# Substitutions in a nanobody against an actinomycete carrier domain protein

The target was a carrier domain-containing protein from Actinomycetes, and the sequence used may represent a single domain of it. The site was a largely helical surface with adjoining loops, where hydrophobic side chains lay beside several acidic ones.

Target sequence: MTAPWDSAFESILRSVLRTLSDAEPLRADLELAAAGLDSMASVELLLMLEETYGVEIPDELLQPVTFATAGSLWQAVSGLPSAEPRA

Starting binder, a nanobody (VHH) of 118 residues: QWQLVESGGGLVQAGGSLRLSCTASGFTFKDFYLGWYRQTAGNEREWVAFIKSDAFKFYADSVKGRFTISRDNAKNTVYLQMNSLKPEDTAVYYCAAYAKYRGGLQHWGQGTPVTVSS

This is the structural model for those sequences.
Amino acid sequence: MTAPWDSAFESILRSVLRTLSDAEPLRADLELAAAGLDSMASVELLLMLEETYGVEIPDELLQPVTFATAGSLWQAVSGLPSAEPRA
Amino acid sequence: QWQLVESGGGLVQAGGSLRLSCTASGFTFKDFYLGWYRQTAGNEREWVAFIKSDAFKFYADSVKGRFTISRDNAKNTVYLQMNSLKPEDTAVYYCAAYAKYRGGLQHWGQGTPVTVSS
Repeated sequence: MTAPWDSAFESILRSVLRTLSDAEPLRADLELAAAGLDSMASVELLLMLEETYGVEIPDELLQPVTFATAGSLWQAVSGLPSAEPRA
Repeated sequence: QWQLVESGGGLVQAGGSLRLSCTASGFTFKDFYLGWYRQTAGNEREWVAFIKSDAFKFYADSVKGRFTISRDNAKNTVYLQMNSLKPEDTAVYYCAAYAKYRGGLQHWGQGTPVTVSS
């Protein structure tokens, strides 16, 4: 099975989900809170995603359902336009 | 030029309250996320609270329910209301600013010391 996301997304998630072993597959239906996503990890995840993909996640997407699973988070992030400020 | 200036720290008895303020100058405040960290002697800085917007705030488990972060963009100020203080909350508290889309934490204040006596 191939993940719906790129390797950068997977690396970011594994970096904040510290209870997820390297041997466990990161499935789209993985419940993030059950895998160790706490408040600090949520902040880190937000910041790393915005930096890596050059996006700003709007407040209306920052809902509990968006952060429920790896798949729901990817759907929210992958659909966003670039938000890089002008130099 | 960029400045973050904390204030409101001091000595307080356990169970008491303090309100920290951090005023920013030299940048467009609304383009930043804000947070608070603290540092005790001999340890690394510990994250305390983060605010993106009034609707999106996060707290460390050790302060959840006792501390409240807020921001007033018109005053370029972020606040930390600290209630039910404990001796383990004793630390130097630092304001932090995170640039949107540019890799997180960009600026620190100089810190304001808080001492909670038993």

All structures and binding effects described here were computed, and none was measured. Residues are numbered sequentially along each chain, without an antibody numbering scheme. Each variant was made from, and compared with, the best design so far, called the incumbent.

## Variant 1: Y33F

The binder's Y33, in CDR1, rested against target L47 and E50 and hydrogen-bonded to E50. The predicted verdict on Y33F was greatly reduced binding. No reliable pose emerged. Since phenylalanine lacks only the hydroxyl, that group's bond to E50 was probably an important anchor.

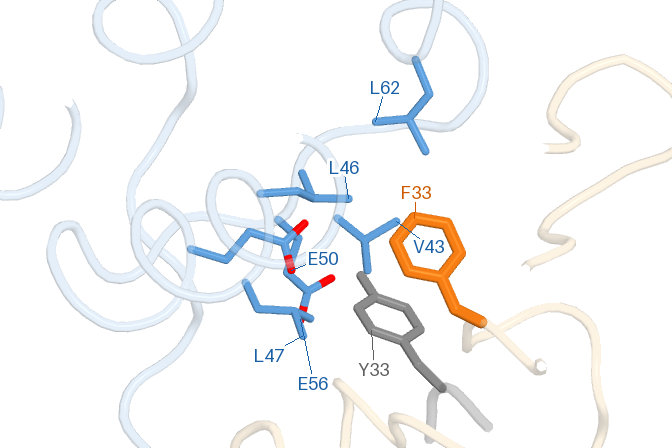
Y33F near target L46, L47 and E50, with the old side chain in gray, the new one in orange and target residues in blue. The close-ups each come from a single predicted structure, whose polar contacts are dashed; the text follows the consensus of the predictions, so the two can differ.

## Variant 2: K52R and Y101F

In CDR2, K52 formed salt bridges with target E56 and D59, hydrogen-bonded to the I57 backbone and touched L62. In CDR3, Y101 lay against target E56 and A83 and hydrogen-bonded to E56. K52R with Y101F was predicted to render the binder less potent than the incumbent. Its placement was uncertain, and neither conservative substitution could be blamed individually.

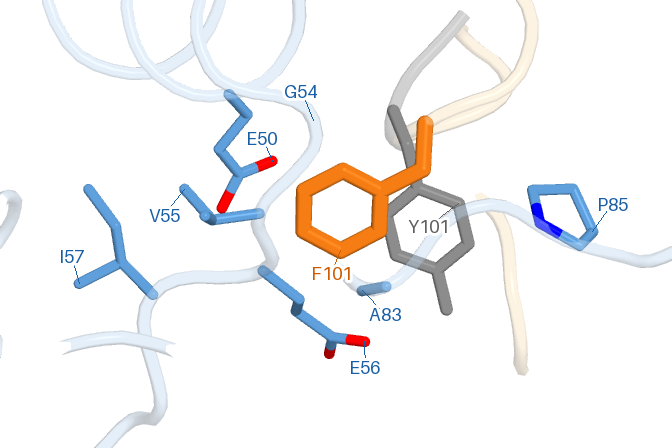
Y101F, overlaid on the incumbent's pose, near target V55, E56 and A83.

## Variant 3: F56M, F58Y and G103P

The binder's F56 touched target L62, F58 covered S39, S42 and V43, and G103 grazed E51. When the binder carried F56M, F58Y and G103P, its computed affinity fell steeply. Without a dependable pose, altered CDR2 packing could not be distinguished from proline's constraint on the CDR3 backbone.

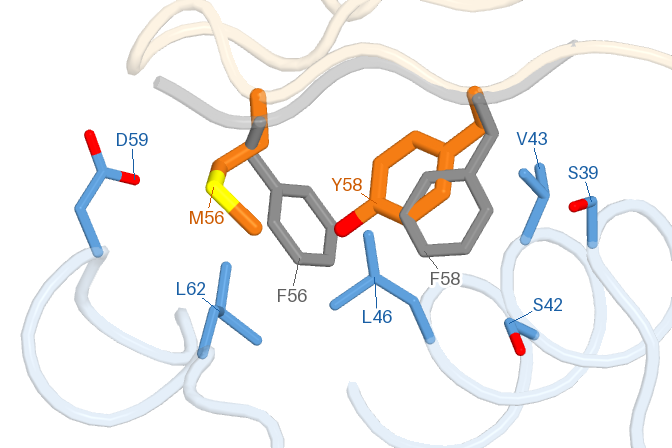
F58Y and F56M, overlaid on the incumbent's pose, near target S39, S42, V43 and L62.

## Variant 4: F58L

This substitution replaced the binder's aromatic ring over target S39, S42 and V43. With F58L applied, predicted binding was enhanced, and the variant became the incumbent. L58 still met S42 and V43 but no longer reached S39. A smaller hydrophobic side chain may have fitted this helix more comfortably, although the contacts alone did not explain the gain.

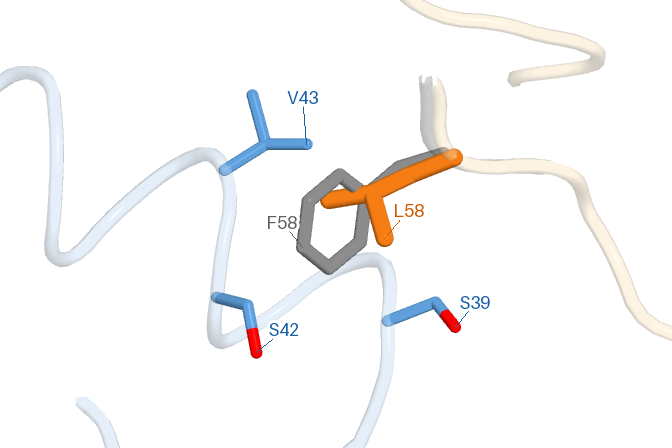
F58L beside target S39, S42 and V43.

## Variant 5: K52S

The binder's long K52 side chain reached target E56, I57, D59 and L62. Where K52S was made, modelled affinity slipped. S52 hydrogen-bonded to D59, but binder S53 lost its own bond there, and binder D54 gained a backbone bond to D59 while bringing a like charge close. Serine probably offered too little to replace lysine's salt bridges and packing.

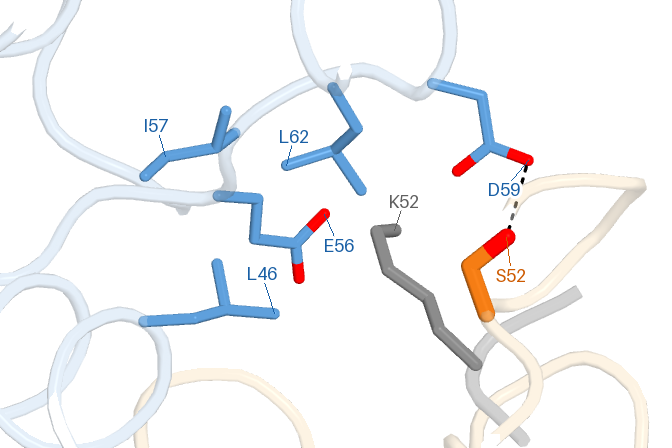
K52S among target E56, I57, D59 and L62.

## Variant 6: K52F and Y101R

In the incumbent, K52 paired with target E56 and D59, while Y101 lay against V55 and E56 and hydrogen-bonded to the latter. With K52F and Y101R, predicted binding held about steady, and neither was carried forward.

F52 settled against target S42, V43, L46 and L62. R101 kept the packing on V55 and E56, and its backbone bonded to E50 and the E51 backbone. Hydrophobic contact may have replaced the salt bridges, or one substitution may have offset the other.

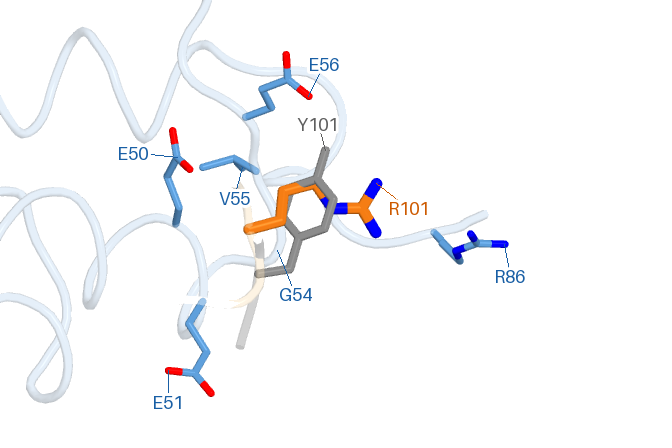
Y101R near target E50, E51, V55 and E56.

## Variant 7: Y33P, L58I and Y101I

The binder's Y33 engaged target L47 and E50, L58 met S42 and V43, and Y101 met V55 and E56. For Y33P, L58I and Y101I together, the computed verdict was reduced binding. No trustworthy pose was obtained. Losing Y33 was a plausible cause, given Y33F, but either isoleucine could have contributed.

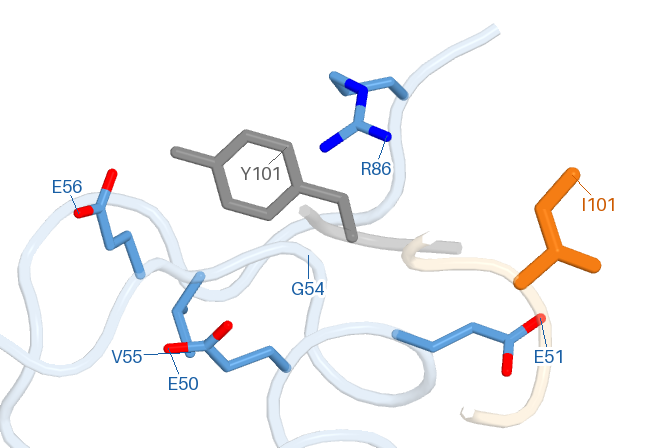
Y101I, overlaid on the incumbent's pose, near target G54, V55 and E56.

## Variant 8: Y98V and K100D

In CDR3, Y98 leaned on target L47 and K100 formed a salt bridge with E56. Y98V with K100D left the binder far less potent in the prediction. It could not be placed reliably. Aspartate would be expected to repel E56 and valine to cover less of L47, though these effects were not separated.

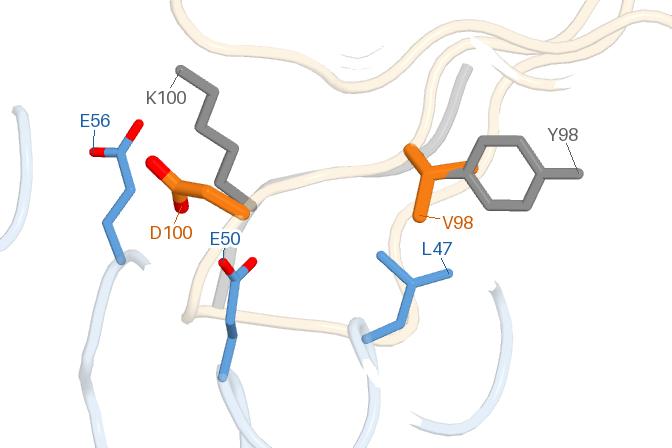
K100D and Y98V with target L47, E50 and E56.

## Variant 9: K52Y

Besides its salt bridges to target E56 and D59, binder K52 contacted L62 and the I57 backbone. When the binder carried K52Y, its predicted affinity fell. Y52 kept the I57 bond, added one to E50 and pressed against L46, E50 and L62, while binder F50 lost contact with L46. The new interactions apparently did not repay the lost charge pairing and the accommodation of a bulky, polar ring.

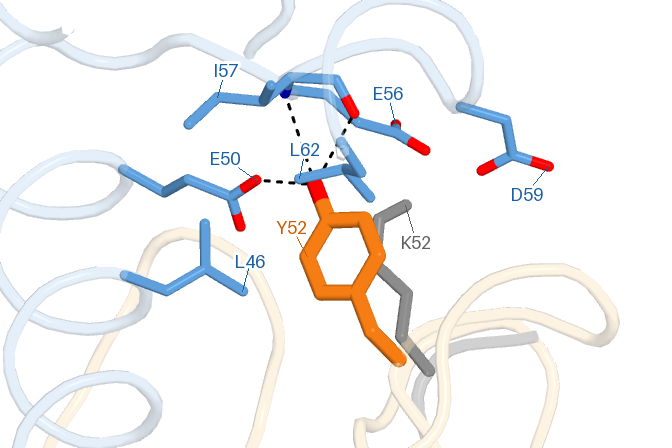
K52Y among target L46, E50, I57 and L62.

## Variant 10: Y101F

The binder's Y101 lay along target V55 and E56, with a hydrogen bond to E56. With Y101F applied alone, modelled binding was roughly maintained, and the incumbent stayed. F101 contacted E50, G54, V55, E56 and A83, so this hydroxyl seemed dispensable. That cast suspicion on K52R in variant 2, although the background there differed at position 58.

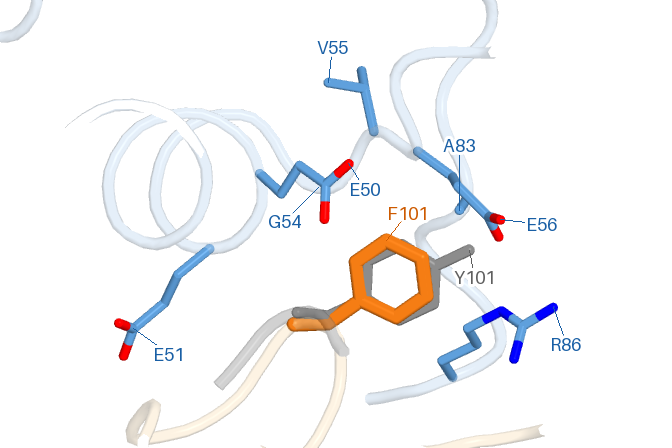
Y101F with target E50, G54, V55, E56 and A83.

## Variant 11: F56L, Y101G and Q106R

The binder's F56 covered target L46 and L62, Y101 met V55 and E56, and Q106 had no consistent partner. Where F56L, Y101G and Q106R were made, computed affinity declined. L56 retained only L62, G101 merely skimmed the surface, and R106 brushed L47. Reduced packing was a possible reason, but no single substitution was isolated.

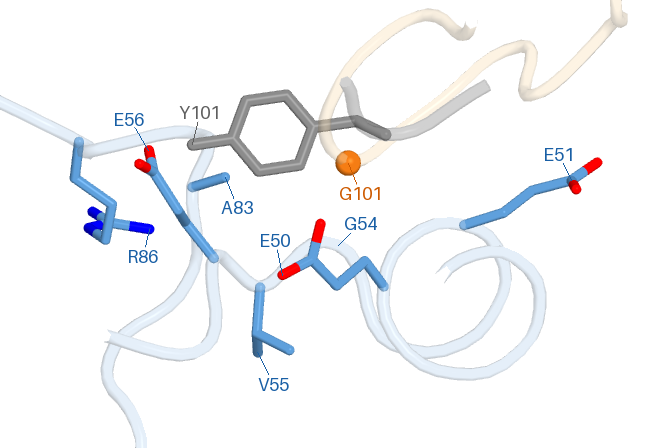
Y101G near target E50, G54, V55 and E56.

## Variant 12: K52L

This substitution removed the binder's positive charge between target E56 and D59, along with its bond to the I57 backbone. With K52L, predicted binding was essentially steady, and the incumbent kept lysine.

L52 met target L46, binder Y33 gained L46 and L62, and binder S53 switched its hydrogen bond from D59 to the L62 backbone. Binder F50 and L58 lost some packing. As with K52F, a nonpolar residue seemed to support an alternative arrangement of similar quality.

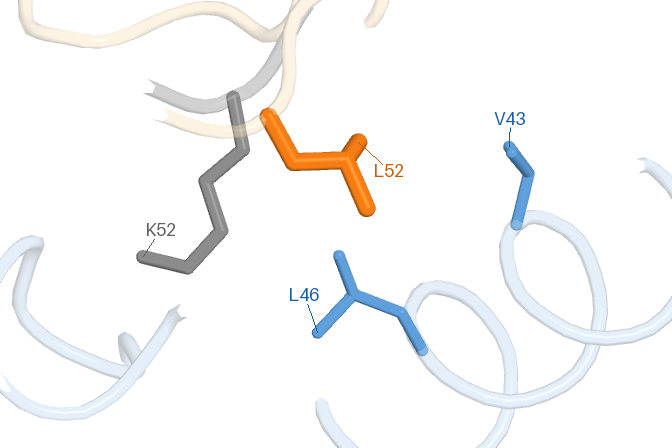
K52L near target V43 and L46, with the incumbent overlaid on the variant's pose.

## Variant 13: Y101G and G104S

The binder's Y101 contacted target V55 and E56, whereas G104 made no lasting contact. The predicted verdict on Y101G with G104S was improved binding, and both joined L58 in the incumbent.

G101 only grazed the target, but S104 hydrogen-bonded to E51 through both backbone and side chain. This attachment may have outweighed the lost ring, and glycine may have helped the loop reach it. The gain belonged to the pair.

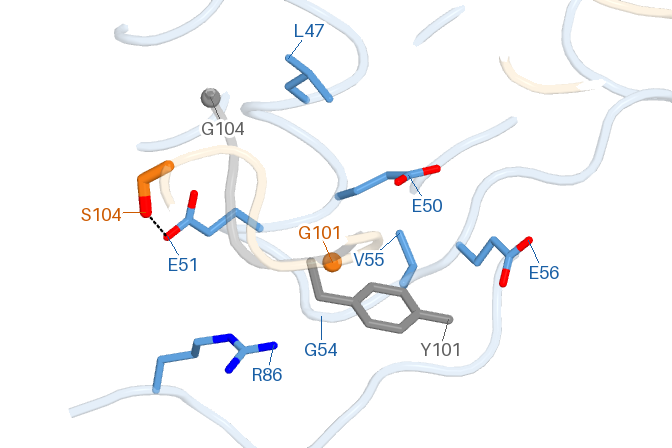
Y101G and G104S near target E50, E51, V55 and E56.

## Variant 14: Y33N, F50Y and L58F

The binder's Y33 engaged target L47 and E50, F50 covered V43 and L46, and L58 touched V43. Y33N, F50Y and L58F were predicted to make the binder much less potent. No pose was dependable. The combination removed a likely anchor, put a hydroxyl near hydrophobic residues and reversed F58L, any of which could have hurt.

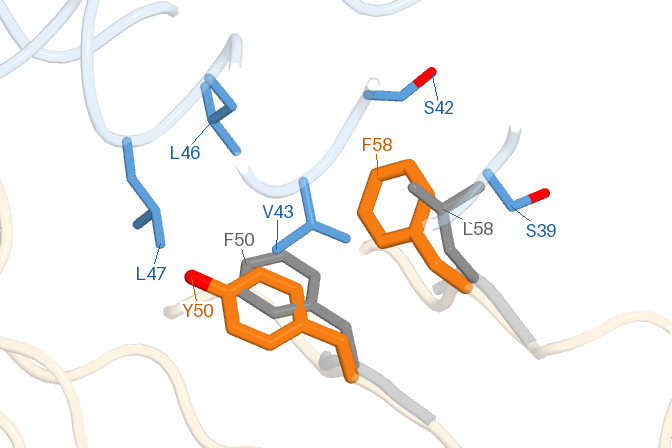
L58F and F50Y, overlaid on the incumbent's pose, near target V43, L46 and L47.

## Variant 15: L58D

The binder's L58 sat against target V43. When the binder carried L58D, its modelled affinity dropped. D58 instead touched and hydrogen-bonded to target S39, which also gained a bond from binder K64. Exposed hydrogen bonds compete with water, so these were probably poor compensation for leucine's hydrophobic contact.

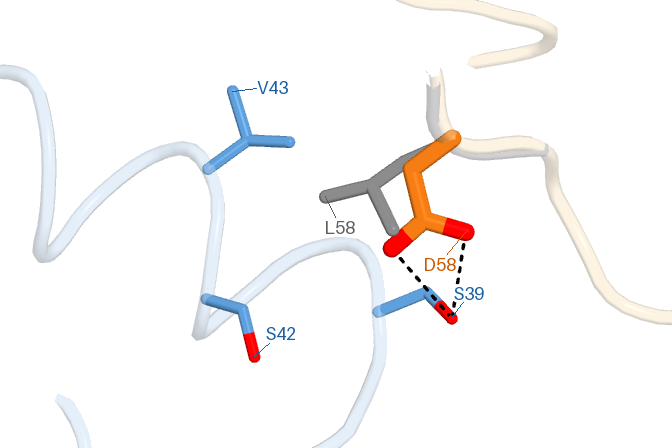
L58D beside target S39, S42 and V43.

## Variant 16: R102W and S104T

The binder's R102 brushed target E51 and R86, while S104 hydrogen-bonded to E51. With R102W and S104T applied, computed binding was reduced. Both new residues only grazed E51, and the bonds from position 104 disappeared. Threonine's extra methyl group may have spoiled their geometry, or tryptophan may have shifted the loop.

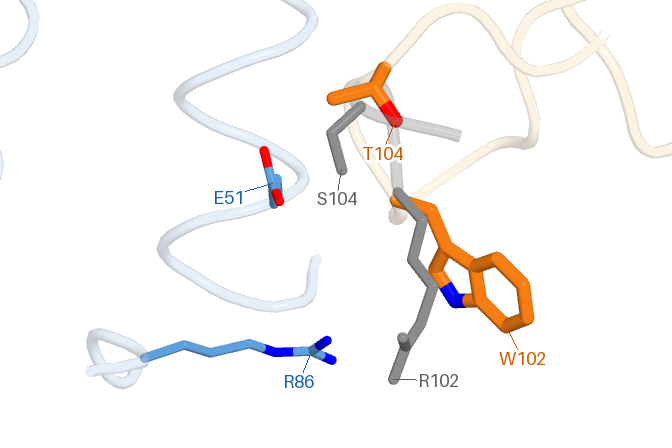
S104T and R102W with target E51 and R86.

## Variant 17: Y98F, G101R and R102S

The binder's Y98 rested on target L47, while G101 and R102 made only glancing contacts around E51 and R86. Where Y98F, G101R and R102S were made, predicted affinity climbed, and all three entered the incumbent.

F98 kept L47, and S102 remained peripheral. R101 lay along target G54, V55 and E56, with backbone hydrogen bonds to E50 and R86, and binder K100 gained packing against E56. Arginine's length and charge plausibly suited this acidic region, but its contribution was not tested alone.

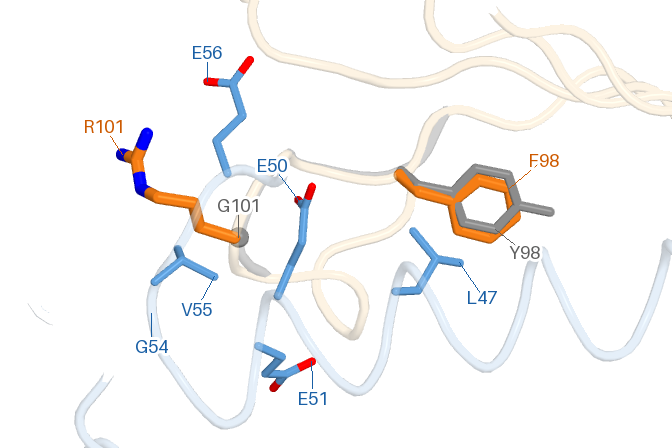
G101R and Y98F near target L47, E50, G54, V55 and E56.

## Variant 18: F56Y, L58Y and R101A

The binder's F56 touched target L62, L58 touched V43, and R101 spanned G54 to E56. With F56Y, L58Y and R101A, modelled binding weakened sharply. No reliable structure showed why. Extra bulk and polarity in CDR2, and lost packing in CDR3, were all candidates.

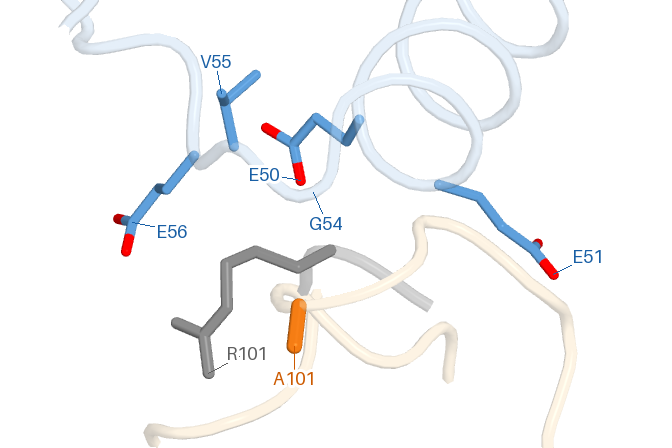
R101A, overlaid on the incumbent's pose, near target G54, V55 and E56.

## Variant 19: K52L, F98A and S102R

The binder's K52 engaged target I57, D59 and L62, F98 covered L47, and S102 skimmed E51 and R86. The computed verdict on K52L, F98A and S102R was reduced binding.

L52 met target V43 and L46, while binder W47 lost V43 and F50 lost L46. A98 still touched L47, and R102 approached the positively charged target R86. Because K52L had been tolerated in an earlier background, the smaller residue at 98 or repulsion at 102 seemed likelier causes, although earlier incumbents had accommodated R102.

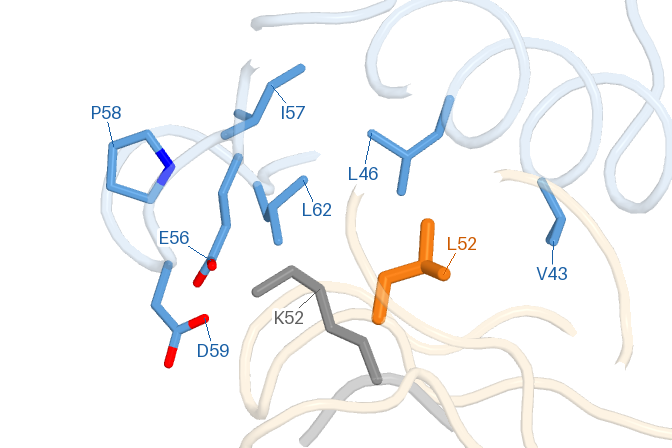
K52L among target V43, L46, I57, D59 and L62.

## The resulting design and what the target favors

The best design was variant 17, which differed from the start by F58L, Y98F, Y101R, R102S and G104S. It was predicted to bind far better than the start, with moderate confidence in its modelled interface.

Final sequence: QWQLVESGGGLVQAGGSLRLSCTASGFTFKDFYLGWYRQTAGNEREWVAFIKSDAFKLYADSVKGRFTISRDNAKNTVYLQMNSLKPEDTAVYYCAAFAKRSGSLQHWGQGTPVTVSS

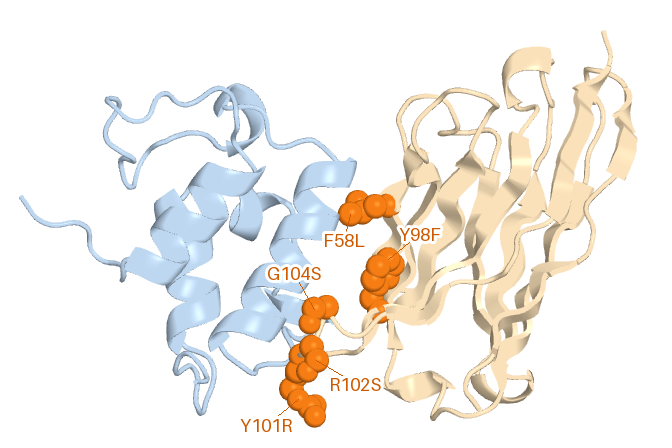
The final complex, with the target in pale blue, the binder in pale orange and side chains that differ from the start as orange spheres.

The predictions favored a hydrophobic face over target M40, V43, L46, L47 and L62, supplied by binder W47, F50, F56, L58 and F98. Within that face, the clearest preference was for leucine over phenylalanine or aspartate at 58. Beside it, position 33 called for tyrosine, with its hydroxyl reaching target E50.

Around this face, the predictions favored positive charges and hydrogen-bond donors facing the target's acids: binder K52 and S53 at D59, K100 at E56, and S104 at E51. Position 52 also tolerated leucine, and phenylalanine alongside Y101R. Position 101 was permissive, with arginine in the best combination.

The single substitutions to avoid, by these predictions, were Y33F above all, then serine or tyrosine at 52 and aspartate at 58. An acid at 100, small residues at 98, threonine at 104 and tyrosine at 50, 56 or 58 also warranted caution, although each was tested only alongside other changes.